Target: Mor transcription activator domain-containing protein, from Clostridiaceae: MASIPFYEVKEVIGEEAAQKMMEAFPCTNIYIPNRMPEFPDNETRNQYIKNLFFNSAKSVNEIADRFGLSIDRVRKIINE

Starting design, an antibody Fv with VH and VL each numbered sequentially: VH: EVQLLESGGGLVQPGGSLRLSCAVSGITFGDYFDNWVRQAPGKGLEWIGIISQEGLAAYATWAKGRFTISRDNSKNTVYLQMNSLRAEDTAVYYCARSSVRDGRVSEFDLWGQGTLVTVSS VL: DIQMTQSPSSVSASVGDRVTITCQSSPSSSITEVSWYQQKPGKAPKLLIYETSSLQSGVPSRFSGSGSGTDFTLTISSLQPEDFATYYCGGDDWNRVTYTFGGGTKVEIK

Computed backbone of the complex, before any changes:
Amino acid sequence: MASIPFYEVKEVIGEEAAQKMMEAFPCTNIYIPNRMPEFPDNETRNQYIKNLFFNSAKSVNEIADRFGLSIDRVRKIINE
Amino acid sequence: EVQLLESGGGLVQPGGSLRLSCAVSGITFGDYFDNWVRQAPGKGLEWIGIISQEGLAAYATWAKGRFTISRDNSKNTVYLQMNSLRAEDTAVYYCARSSVRDGRVSEFDLWGQGTLVTVSS
Amino acid sequence: DIQMTQSPSSVSASVGDRVTITCQSSPSSSITEVSWYQQKPGKAPKLLIYETSSLQSGVPSRFSGSGSGTDFTLTISSLQPEDFATYYCGGDDWNRVTYTFGGGTKVEIK
């Protein structure tokens, strides 16, 4: 489990962005993902998955590949 | 060509249950979804839900919990199970098909003739 | 909540008239394409226009569709006796897995 001093964050993103980040999220813990999340939460992602299937006729396999989910998980999401 | 025929409508008492069938005749090439749509007497069209070829289904919010769509591909038939029926469920029930063309879902390009369900004491 | 508002609810017209019917999606929906249906009494609906402006096979060229954003229009350029019917718009709502219909427009003989 890594913890990074805020000074190191500032060196990466610059003074102005660091100041905004400190003002928006003071005294909090933030998870830094290894890639940019496409959706704010799983509920929103799952609704988009259902719409891809029923409105755009994307296959379960195509959806599973795109979202890094198992075929069975995608089927469960579509049926929820 | 491809034809849809609904059956199973009739008179049912409030609180009762009824299962409608949509028999599909003819051979469909390509992908499609099957839908149930209803129309109360003198009123407009109301979408109920959709089912894929493999049996994955989704519903209008008002229908979820009371209505279930299923299919039996060996009989080329789609079903609508309706439970806890109320007077406001009185309607003609249609099955309708959405065709998939070039990765796009076409709206209801094929309709059955409908079957009447009357919910009355 | 109402996701498609169709207007007018009825129109009286004569053979030969140009008839325009409109459908407006609500701000809370994500309907970007509509279909148009014709329904005669005692019959199932019939698809006329898909993907807003594409004419379904076998439908006369006097029917046309247009629109973008939230506003969609069906036009009958020269009304014929067989066109007296009720017309519905419908579309996919990307904010939820649903299909939704407008309330319908009855085209009556004047």

The structures here are computed, and so is every verdict that a change strengthened, weakened or preserved binding; none of it was measured.

## Variant 1: CDR-H2, CDR-H3 and CDR-L3

The swaps were VH alanine 58 to proline, VH valine 100 to threonine, VH valine 105 to isoleucine and VL arginine 96 to glycine. Together they were predicted to be severely damaging, so the starting design remained the incumbent.

In that design, VH Ala58 rested against the target's Phe54 and VH Val100 against its Ala57. VH Val105 only grazed target Asn55, Ser56 and Ala57, and VL Arg96 only grazed Gln47 and Asn51. The variant could not be placed reliably, so its new contacts are unknown. One possible factor is polarity: threonine 100 put a hydroxyl where valine had met the apolar Ala57.

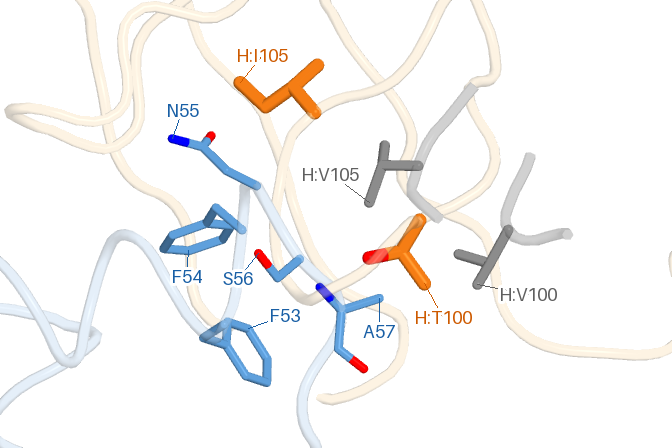
VH valine 100 to threonine and valine 105 to isoleucine, laid onto the earlier pose near target Phe53, Phe54, Asn55, Ser56 and Ala57; old side chains are gray, new ones orange and the target's residues blue. Only one of the repeated predictions is pictured each time, with dashes for its possible hydrogen bonds; only those that persist from model to model count as bonds in the text.

## Variant 2: CDR-H1, CDR-H2 and CDR-L3

This variant combined VH phenylalanine 33 to asparagine, VH glutamate 54 to asparagine, VL arginine 96 to lysine and VL valine 97 to methionine. Predicted affinity decreased sharply, and the incumbent stood.

VH Phe33 had been in contact with target Phe53, Phe54 and Ala57, and VL Val97 with Lys50 and Phe54. VH Glu54 and VL Arg96 had made only slight contacts. Again the model offered no trustworthy pose. A likely contributor is asparagine 33, a small polar side chain that cannot replace an aromatic ring beside two target phenylalanines.

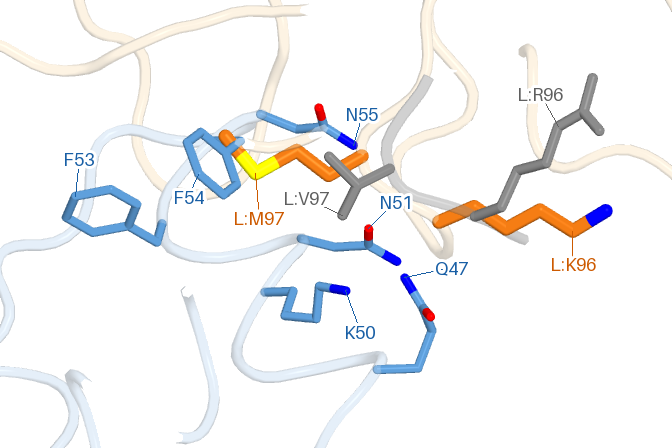
VL valine 97 to methionine and arginine 96 to lysine, laid onto the earlier pose near target Gln47, Lys50, Asn51, Phe53, Phe54 and Asn55.

## Variant 3: CDR-H1 and CDR-L3

Three swaps were made: VH phenylalanine 33 to tyrosine, VL tryptophan 94 to asparagine and VL asparagine 95 to serine. Predicted affinity increased, and this variant became the incumbent.

VH Tyr33 stayed against target Phe53 and Phe54, and its side chain gained a hydrogen bond to the backbone of Phe53. VL Trp94 had covered target Tyr48, Asn51, Leu52, Asn55 and Ser56; Asn94 gave up that surface but kept its backbone hydrogen bond to Asn51. The backbone of VL Ser95 added another to Asn51. Elsewhere, the backbones of VH Val105 and VL Arg96 gained hydrogen bonds to target Asn55, while VL Asp92 lost its firm contact there. Tyrosine probably helped by adding a hydroxyl while keeping the ring, though the three swaps were not separated.

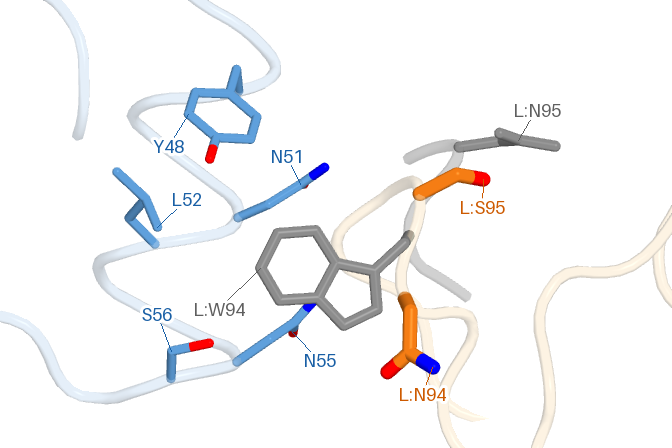
VL tryptophan 94 to asparagine and asparagine 95 to serine, near target Tyr48, Asn51, Leu52, Asn55 and Ser56.

## Variant 4: CDR-H2 and CDR-L3

Next came VH glutamine 53 to glutamate, VH alanine 57 to threonine, VL aspartate 92 to arginine and VL arginine 96 to isoleucine. The set was predicted to be strongly advantageous, and it replaced the incumbent.

VH Thr57 kept the backbone hydrogen bond to target Asn79 and added a second hydrogen bond to the same residue. VL Arg92 settled against target Asn55, which Asp92 had only brushed. VL Ile96 exchanged a backbone hydrogen bond to Asn55 for contact with Gln47. VH position 53 had no steady target contact before or after. Threonine's hydroxyl plausibly suits the polar Asn79, but the gain belongs to the set, not to any one swap.

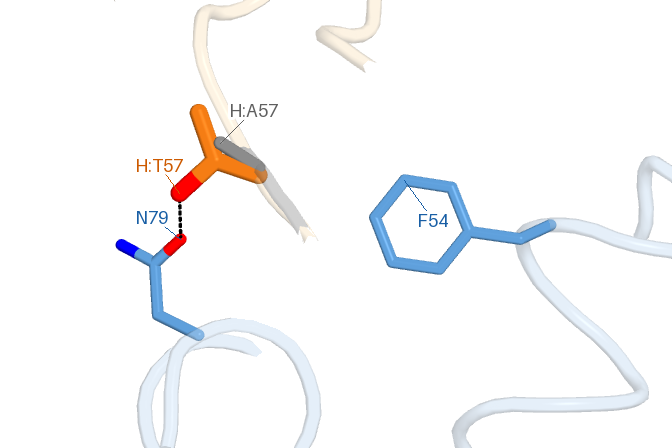
VH alanine 57 to threonine, near target Phe54 and Asn79.

## Variant 5: CDR-H2 and CDR-L3

Here the swaps were VH glycine 55 to isoleucine, VH leucine 56 to methionine, VL aspartate 93 to proline and VL asparagine 94 to leucine. Predicted affinity decreased, and the incumbent was kept.

Most contacts survived. VH Met56 held Leu56's partners, target Phe53, Arg75, Ile78 and Asn79, and also reached Val60. VH Ile55 touched Asn79 as lightly as glycine had. VL Pro93 and Leu94 preserved their backbone hydrogen bonds to target Asn55 and Asn51. What disappeared was VH Glu54's contact with Phe53 and Thr57's second hydrogen bond to Asn79. Losing that polar bond may have contributed, but the contacts do not fully explain the result.

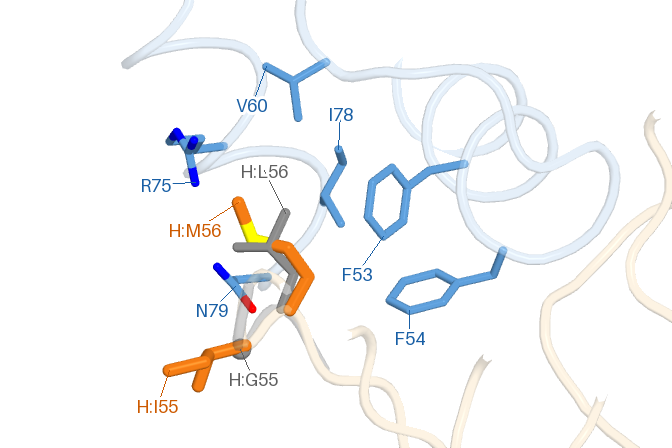
VH leucine 56 to methionine and glycine 55 to isoleucine, near target Phe53, Phe54, Val60, Arg75, Ile78 and Asn79.

## Variant 6: CDR-H2 and CDR-L3

VH isoleucine 50 to proline, VH glutamate 54 to proline and VL serine 95 to aspartate were tried together. The combination was predicted to be damaging, and the incumbent was unchanged.

VH Pro50 still met target Phe54, and VL Asp95 retained the backbone hydrogen bond to Asn51. VH Pro54, however, had no steady target contact, where Glu54 had lain against Phe53. VH Thr57 again lost its second hydrogen bond to Asn79. Proline's shorter side chain probably could not fill glutamate's place beside Phe53.

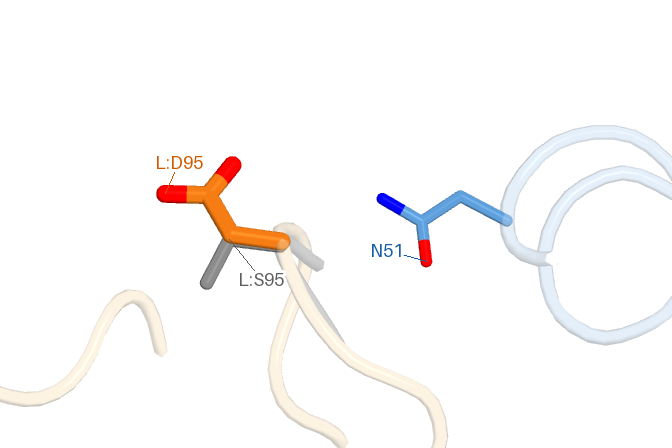
VL serine 95 to aspartate, near target Asn51.

## Variant 7: CDR-H1, CDR-H2 and CDR-L3

The four swaps were VH tyrosine 33 to phenylalanine, VH glutamate 54 to leucine, VL serine 95 to tryptophan and VL isoleucine 96 to leucine. Predicted affinity decreased, so the incumbent held.

VL Trp95 gained surface on target Thr44, Gln47 and Tyr48, and its backbone hydrogen bonded to both Gln47 and Asn51. Against that, VH Phe33 lost the hydrogen bond to the backbone of Phe53 and the contact with Ala57. VH Leu54 left Phe53 and only grazed Val60, while VL Leu96 had a weaker hold on Gln47 than Ile96. Phenylalanine has no hydroxyl, which probably accounts for the lost side-chain bond; the added tryptophan surface did not compensate in the prediction.

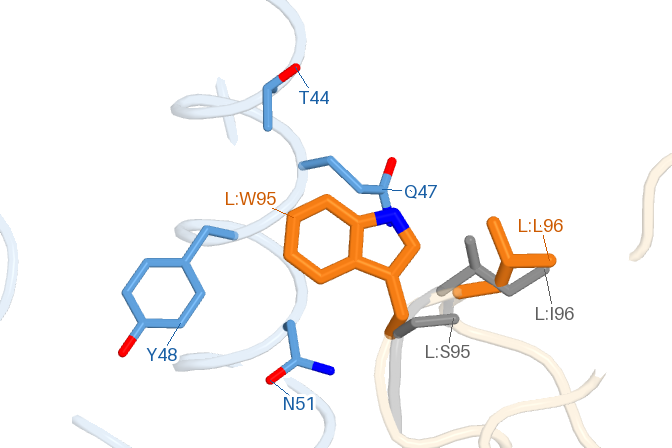
VL serine 95 to tryptophan and isoleucine 96 to leucine, near target Thr44, Gln47, Tyr48 and Asn51.

## Variant 8: CDR-H2, CDR-H3 and CDR-L3

This set held VH glutamate 54 to leucine, VH alanine 58 to valine, VH valine 105 to phenylalanine and VL valine 97 to phenylalanine. It was predicted to be severely damaging, and the incumbent stayed in place.

In the incumbent, VH Glu54 touched target Phe53, VH Ala58 touched Phe54, VH Val105 touched Asn55, and VL Val97 touched Lys50 and Phe54. No dependable pose emerged for the variant. Crowding is a plausible reason, since three of the swaps put larger side chains at positions already in contact with the target.

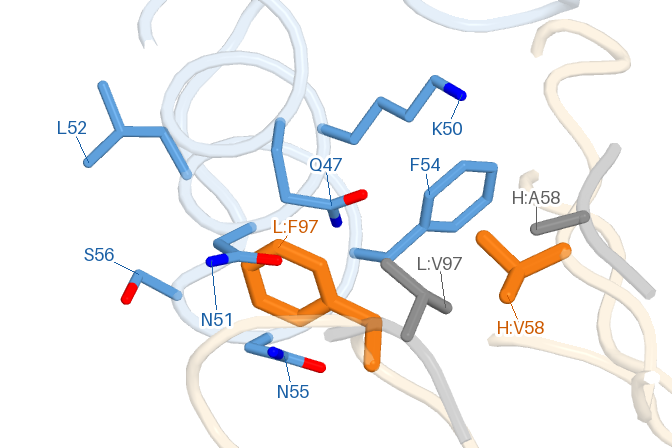
VL valine 97 to phenylalanine and VH alanine 58 to valine, laid onto the earlier pose near target Gln47, Lys50, Asn51, Leu52, Phe54, Asn55 and Ser56.

## Variant 9: CDR-H1, CDR-H2 and CDR-H3

VH tyrosine 33 to arginine was combined with VH serine 52 to histidine and VH glycine 103 to tyrosine. Predicted affinity fell by a wide margin, leaving the incumbent as it was.

VH Arg33 preserved the side-chain hydrogen bond to the backbone of target Phe53 but lost Tyr33's contacts with Phe53, Phe54 and Ala57. VH His52 still met Phe53, and VH Tyr103 made only glancing contact with Ser56 and Ala57. VH Glu54 and Thr57 also lost their contact with Phe53 and second hydrogen bond to Asn79, respectively. A charged arginine is probably a poor substitute for an aromatic ring here, even with the hydrogen bond intact.

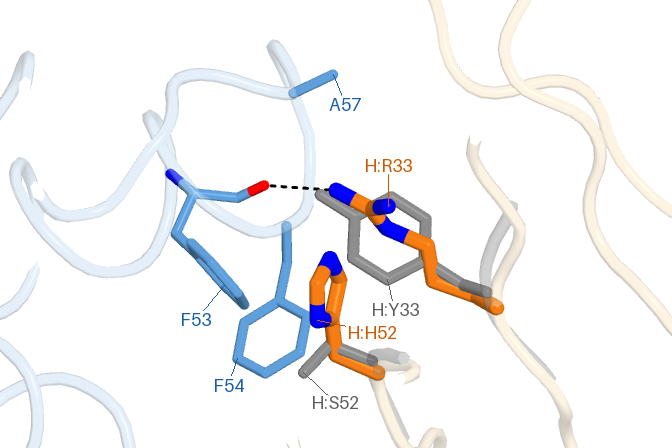
VH tyrosine 33 to arginine and serine 52 to histidine, near target Phe53, Phe54 and Ala57.

## Variant 10: CDR-H1, CDR-H2 and CDR-L3

The swaps were VH tyrosine 33 to leucine, VH leucine 56 to tyrosine and VL aspartate 93 to leucine. They were predicted to be severely damaging as a group, and the incumbent remained.

At stake were Tyr33's contacts and hydrogen bond at target Phe53, Leu56's contacts with Phe53, Arg75, Ile78 and Asn79, and the VL Asp93 backbone hydrogen bond to Asn55. The replacements had no reliable modelled position. Leucine 33 offers neither an aromatic ring nor a hydroxyl, which may be part of the reason.

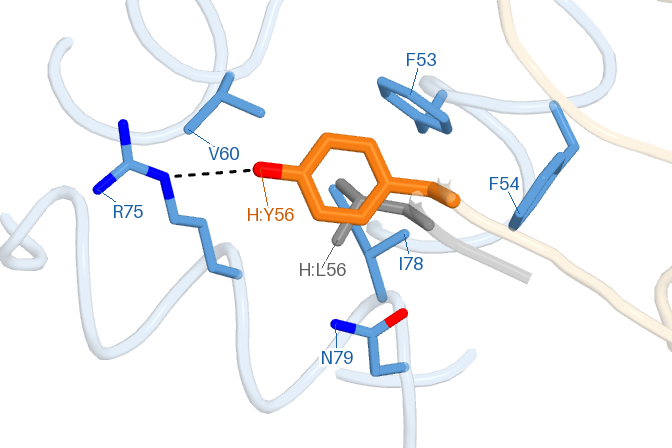
VH leucine 56 to tyrosine, near target Phe53, Phe54, Val60, Arg75, Ile78 and Asn79.

## Variant 11: CDR-H2

All three swaps fell in one loop: VH serine 52 to glutamate, VH glutamate 54 to glutamine and VH threonine 57 to proline. Predicted affinity decreased greatly, and the incumbent was retained.

VH Ser52 and Glu54 had both lain against target Phe53, while Thr57 had made two hydrogen bonds to Asn79. The variant's pose was too uncertain to show what replaced them. Proline lacks threonine's hydroxyl, so a lost polar interaction with Asn79 is one plausible cause.

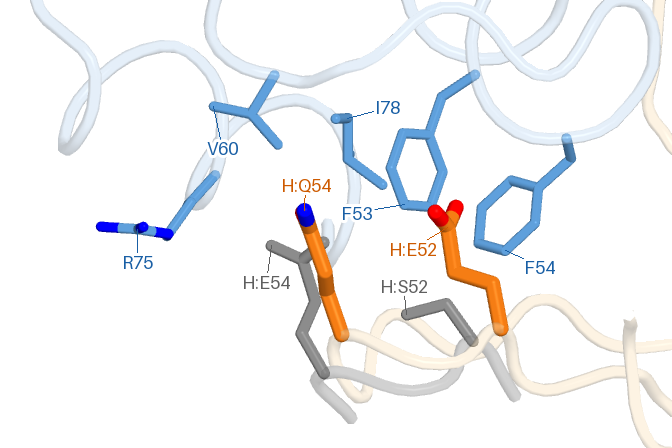
VH glutamate 54 to glutamine and serine 52 to glutamate, laid onto the earlier pose near target Phe53, Phe54, Val60, Arg75 and Ile78.

## Variant 12: CDR-H1, CDR-H2 and CDR-L3

VH tyrosine 33 to arginine returned, now with VH serine 52 to threonine, VL aspartate 93 to asparagine and VL serine 95 to glycine. The set was predicted to be severely damaging, and the incumbent stood.

Before the swaps, VH Ser52 touched target Phe53, and the backbones of VL Asp93 and Ser95 hydrogen bonded to Asn55 and Asn51. No new contacts can be read with confidence. As before, replacing the ring at VH 33 with a charged chain probably hurt, though the other swaps may have contributed.

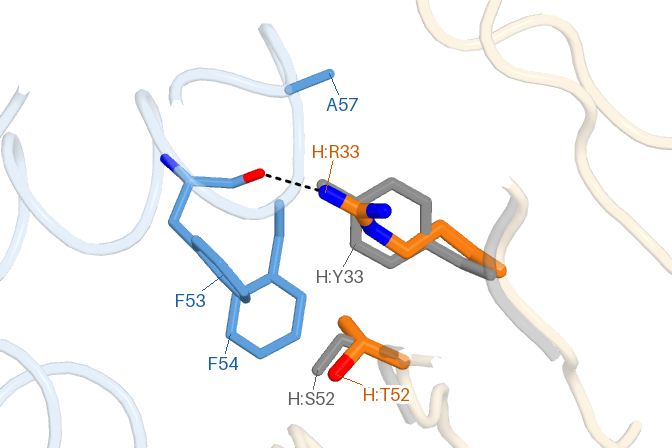
VH tyrosine 33 to arginine and serine 52 to threonine, near target Phe53, Phe54 and Ala57.

## Variant 13: CDR-H1, CDR-H2 and CDR-L3

This time VH tyrosine 33 to phenylalanine joined VH leucine 56 to arginine and VL aspartate 93 to serine. Predicted affinity decreased by a large margin, and the incumbent carried on.

VH Leu56 had been seated among target Phe53, Arg75, Ile78 and Asn79. The variant had no dependable pose. Arginine 56 would bring positive charge towards the target's own Arg75 and replace an apolar side chain, a likely source of trouble.

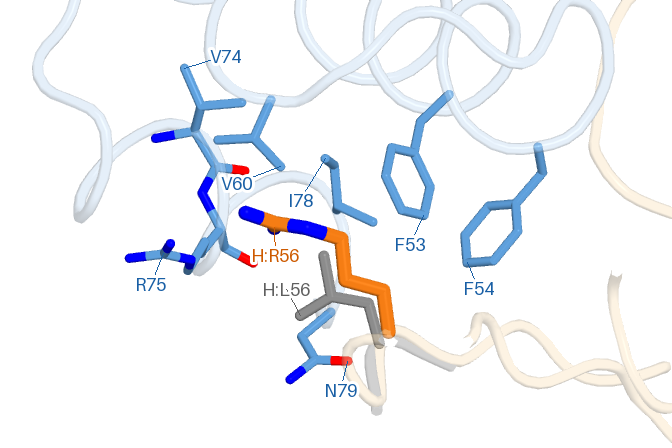
VH leucine 56 to arginine, laid onto the earlier pose near target Phe53, Phe54, Val60, Val74, Arg75, Ile78 and Asn79.

## Variant 14: CDR-H1 and CDR-H2

VH tyrosine 33 to phenylalanine, VH leucine 56 to isoleucine and VH threonine 57 to alanine made up this variant. It was predicted to be severely damaging, so the incumbent did not change.

VH Phe33 kept all three contacts, with target Phe53, Phe54 and Ala57, but not the hydrogen bond. VH Ile56 still met Phe53 and Ile78 while losing Arg75 and Asn79. VH Ala57 lost both hydrogen bonds to Asn79. The combined loss of two side-chain hydroxyls offers a reasonable, if partial, explanation.

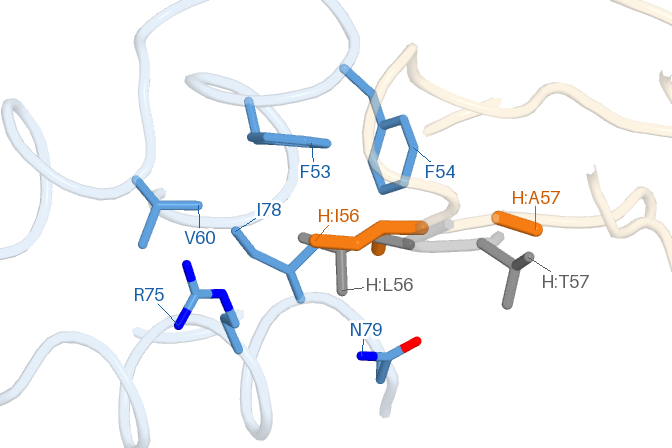
VH leucine 56 to isoleucine and threonine 57 to alanine, near target Phe53, Phe54, Val60, Arg75, Ile78 and Asn79.

## Variant 15: CDR-H2, CDR-H3 and CDR-L3

The swaps were VH threonine 57 to valine, VH valine 100 to leucine, VH valine 105 to isoleucine and VL aspartate 93 to serine. They were predicted to be damaging together, and the incumbent was kept.

VH Val57 retained the backbone hydrogen bond to target Asn79 but lost the second one. VH Leu100 still met Ala57, VH Ile105 shifted from Asn55 to Ser56, and VL Ser93 kept its backbone hydrogen bond to Asn55. VH Glu54 lost its contact with Phe53. Valine is close to threonine in size but has no hydroxyl, so the missing polar bond may matter.

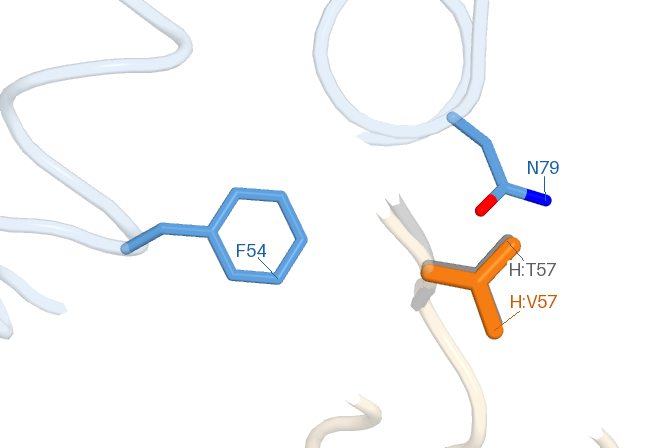
VH threonine 57 to valine, near target Phe54 and Asn79.

## The best design and what this target wants

The best design was variant 4, with predicted affinity far above the starting design's and a modelled interface of moderate confidence.

Final design, VH and VL: VH: EVQLLESGGGLVQPGGSLRLSCAVSGITFGDYYDNWVRQAPGKGLEWIGIISEEGLTAYATWAKGRFTISRDNSKNTVYLQMNSLRAEDTAVYYCARSSVRDGRVSEFDLWGQGTLVTVSS VL: DIQMTQSPSSVSASVGDRVTITCQSSPSSSITEVSWYQQKPGKAPKLLIYETSSLQSGVPSRFSGSGSGTDFTLTISSLQPEDFATYYCGGRDNSIVTYTFGGGTKVEIK

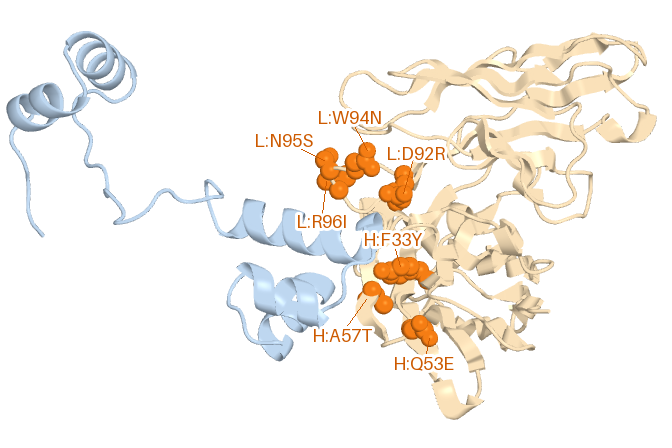
The whole final complex, with the target pale blue, the binder pale orange and the side chains that differ from the start shown as orange spheres.

The predictions favor a binder that covers the target's Phe53 and Phe54 while satisfying the polar residues around them. At VH 33 they favor tyrosine, which combines an aromatic ring with a hydrogen-bonding hydroxyl. Every set containing phenylalanine, arginine or leucine in its place fared worse, though always alongside other swaps.

VH 56 favors leucine, an apolar side chain among Phe53, Arg75, Ile78 and Asn79. Methionine kept those contacts in a set that still lost; arginine looks especially unsuitable. At VH 57, threonine can hydrogen bond to Asn79 beyond its backbone bond, and sets with alanine, valine or proline all scored worse. Glutamate at VH 54 and serine at VH 52, both against Phe53, are also best left alone on present evidence.

In VL, the backbones of residues 93 to 95 hold target Asn55 and Asn51. Several side chains kept those bonds, so the bonds alone do not ensure a good prediction. Arginine 92 and isoleucine 96 accompanied the largest gain, but their separate effects are unknown. Compact apolar residues at VH 58, VH 100 and VL 97 are the safer choice; sets that enlarged them or made them polar lost. Because swaps were always grouped, these are leanings to test one at a time, not rules.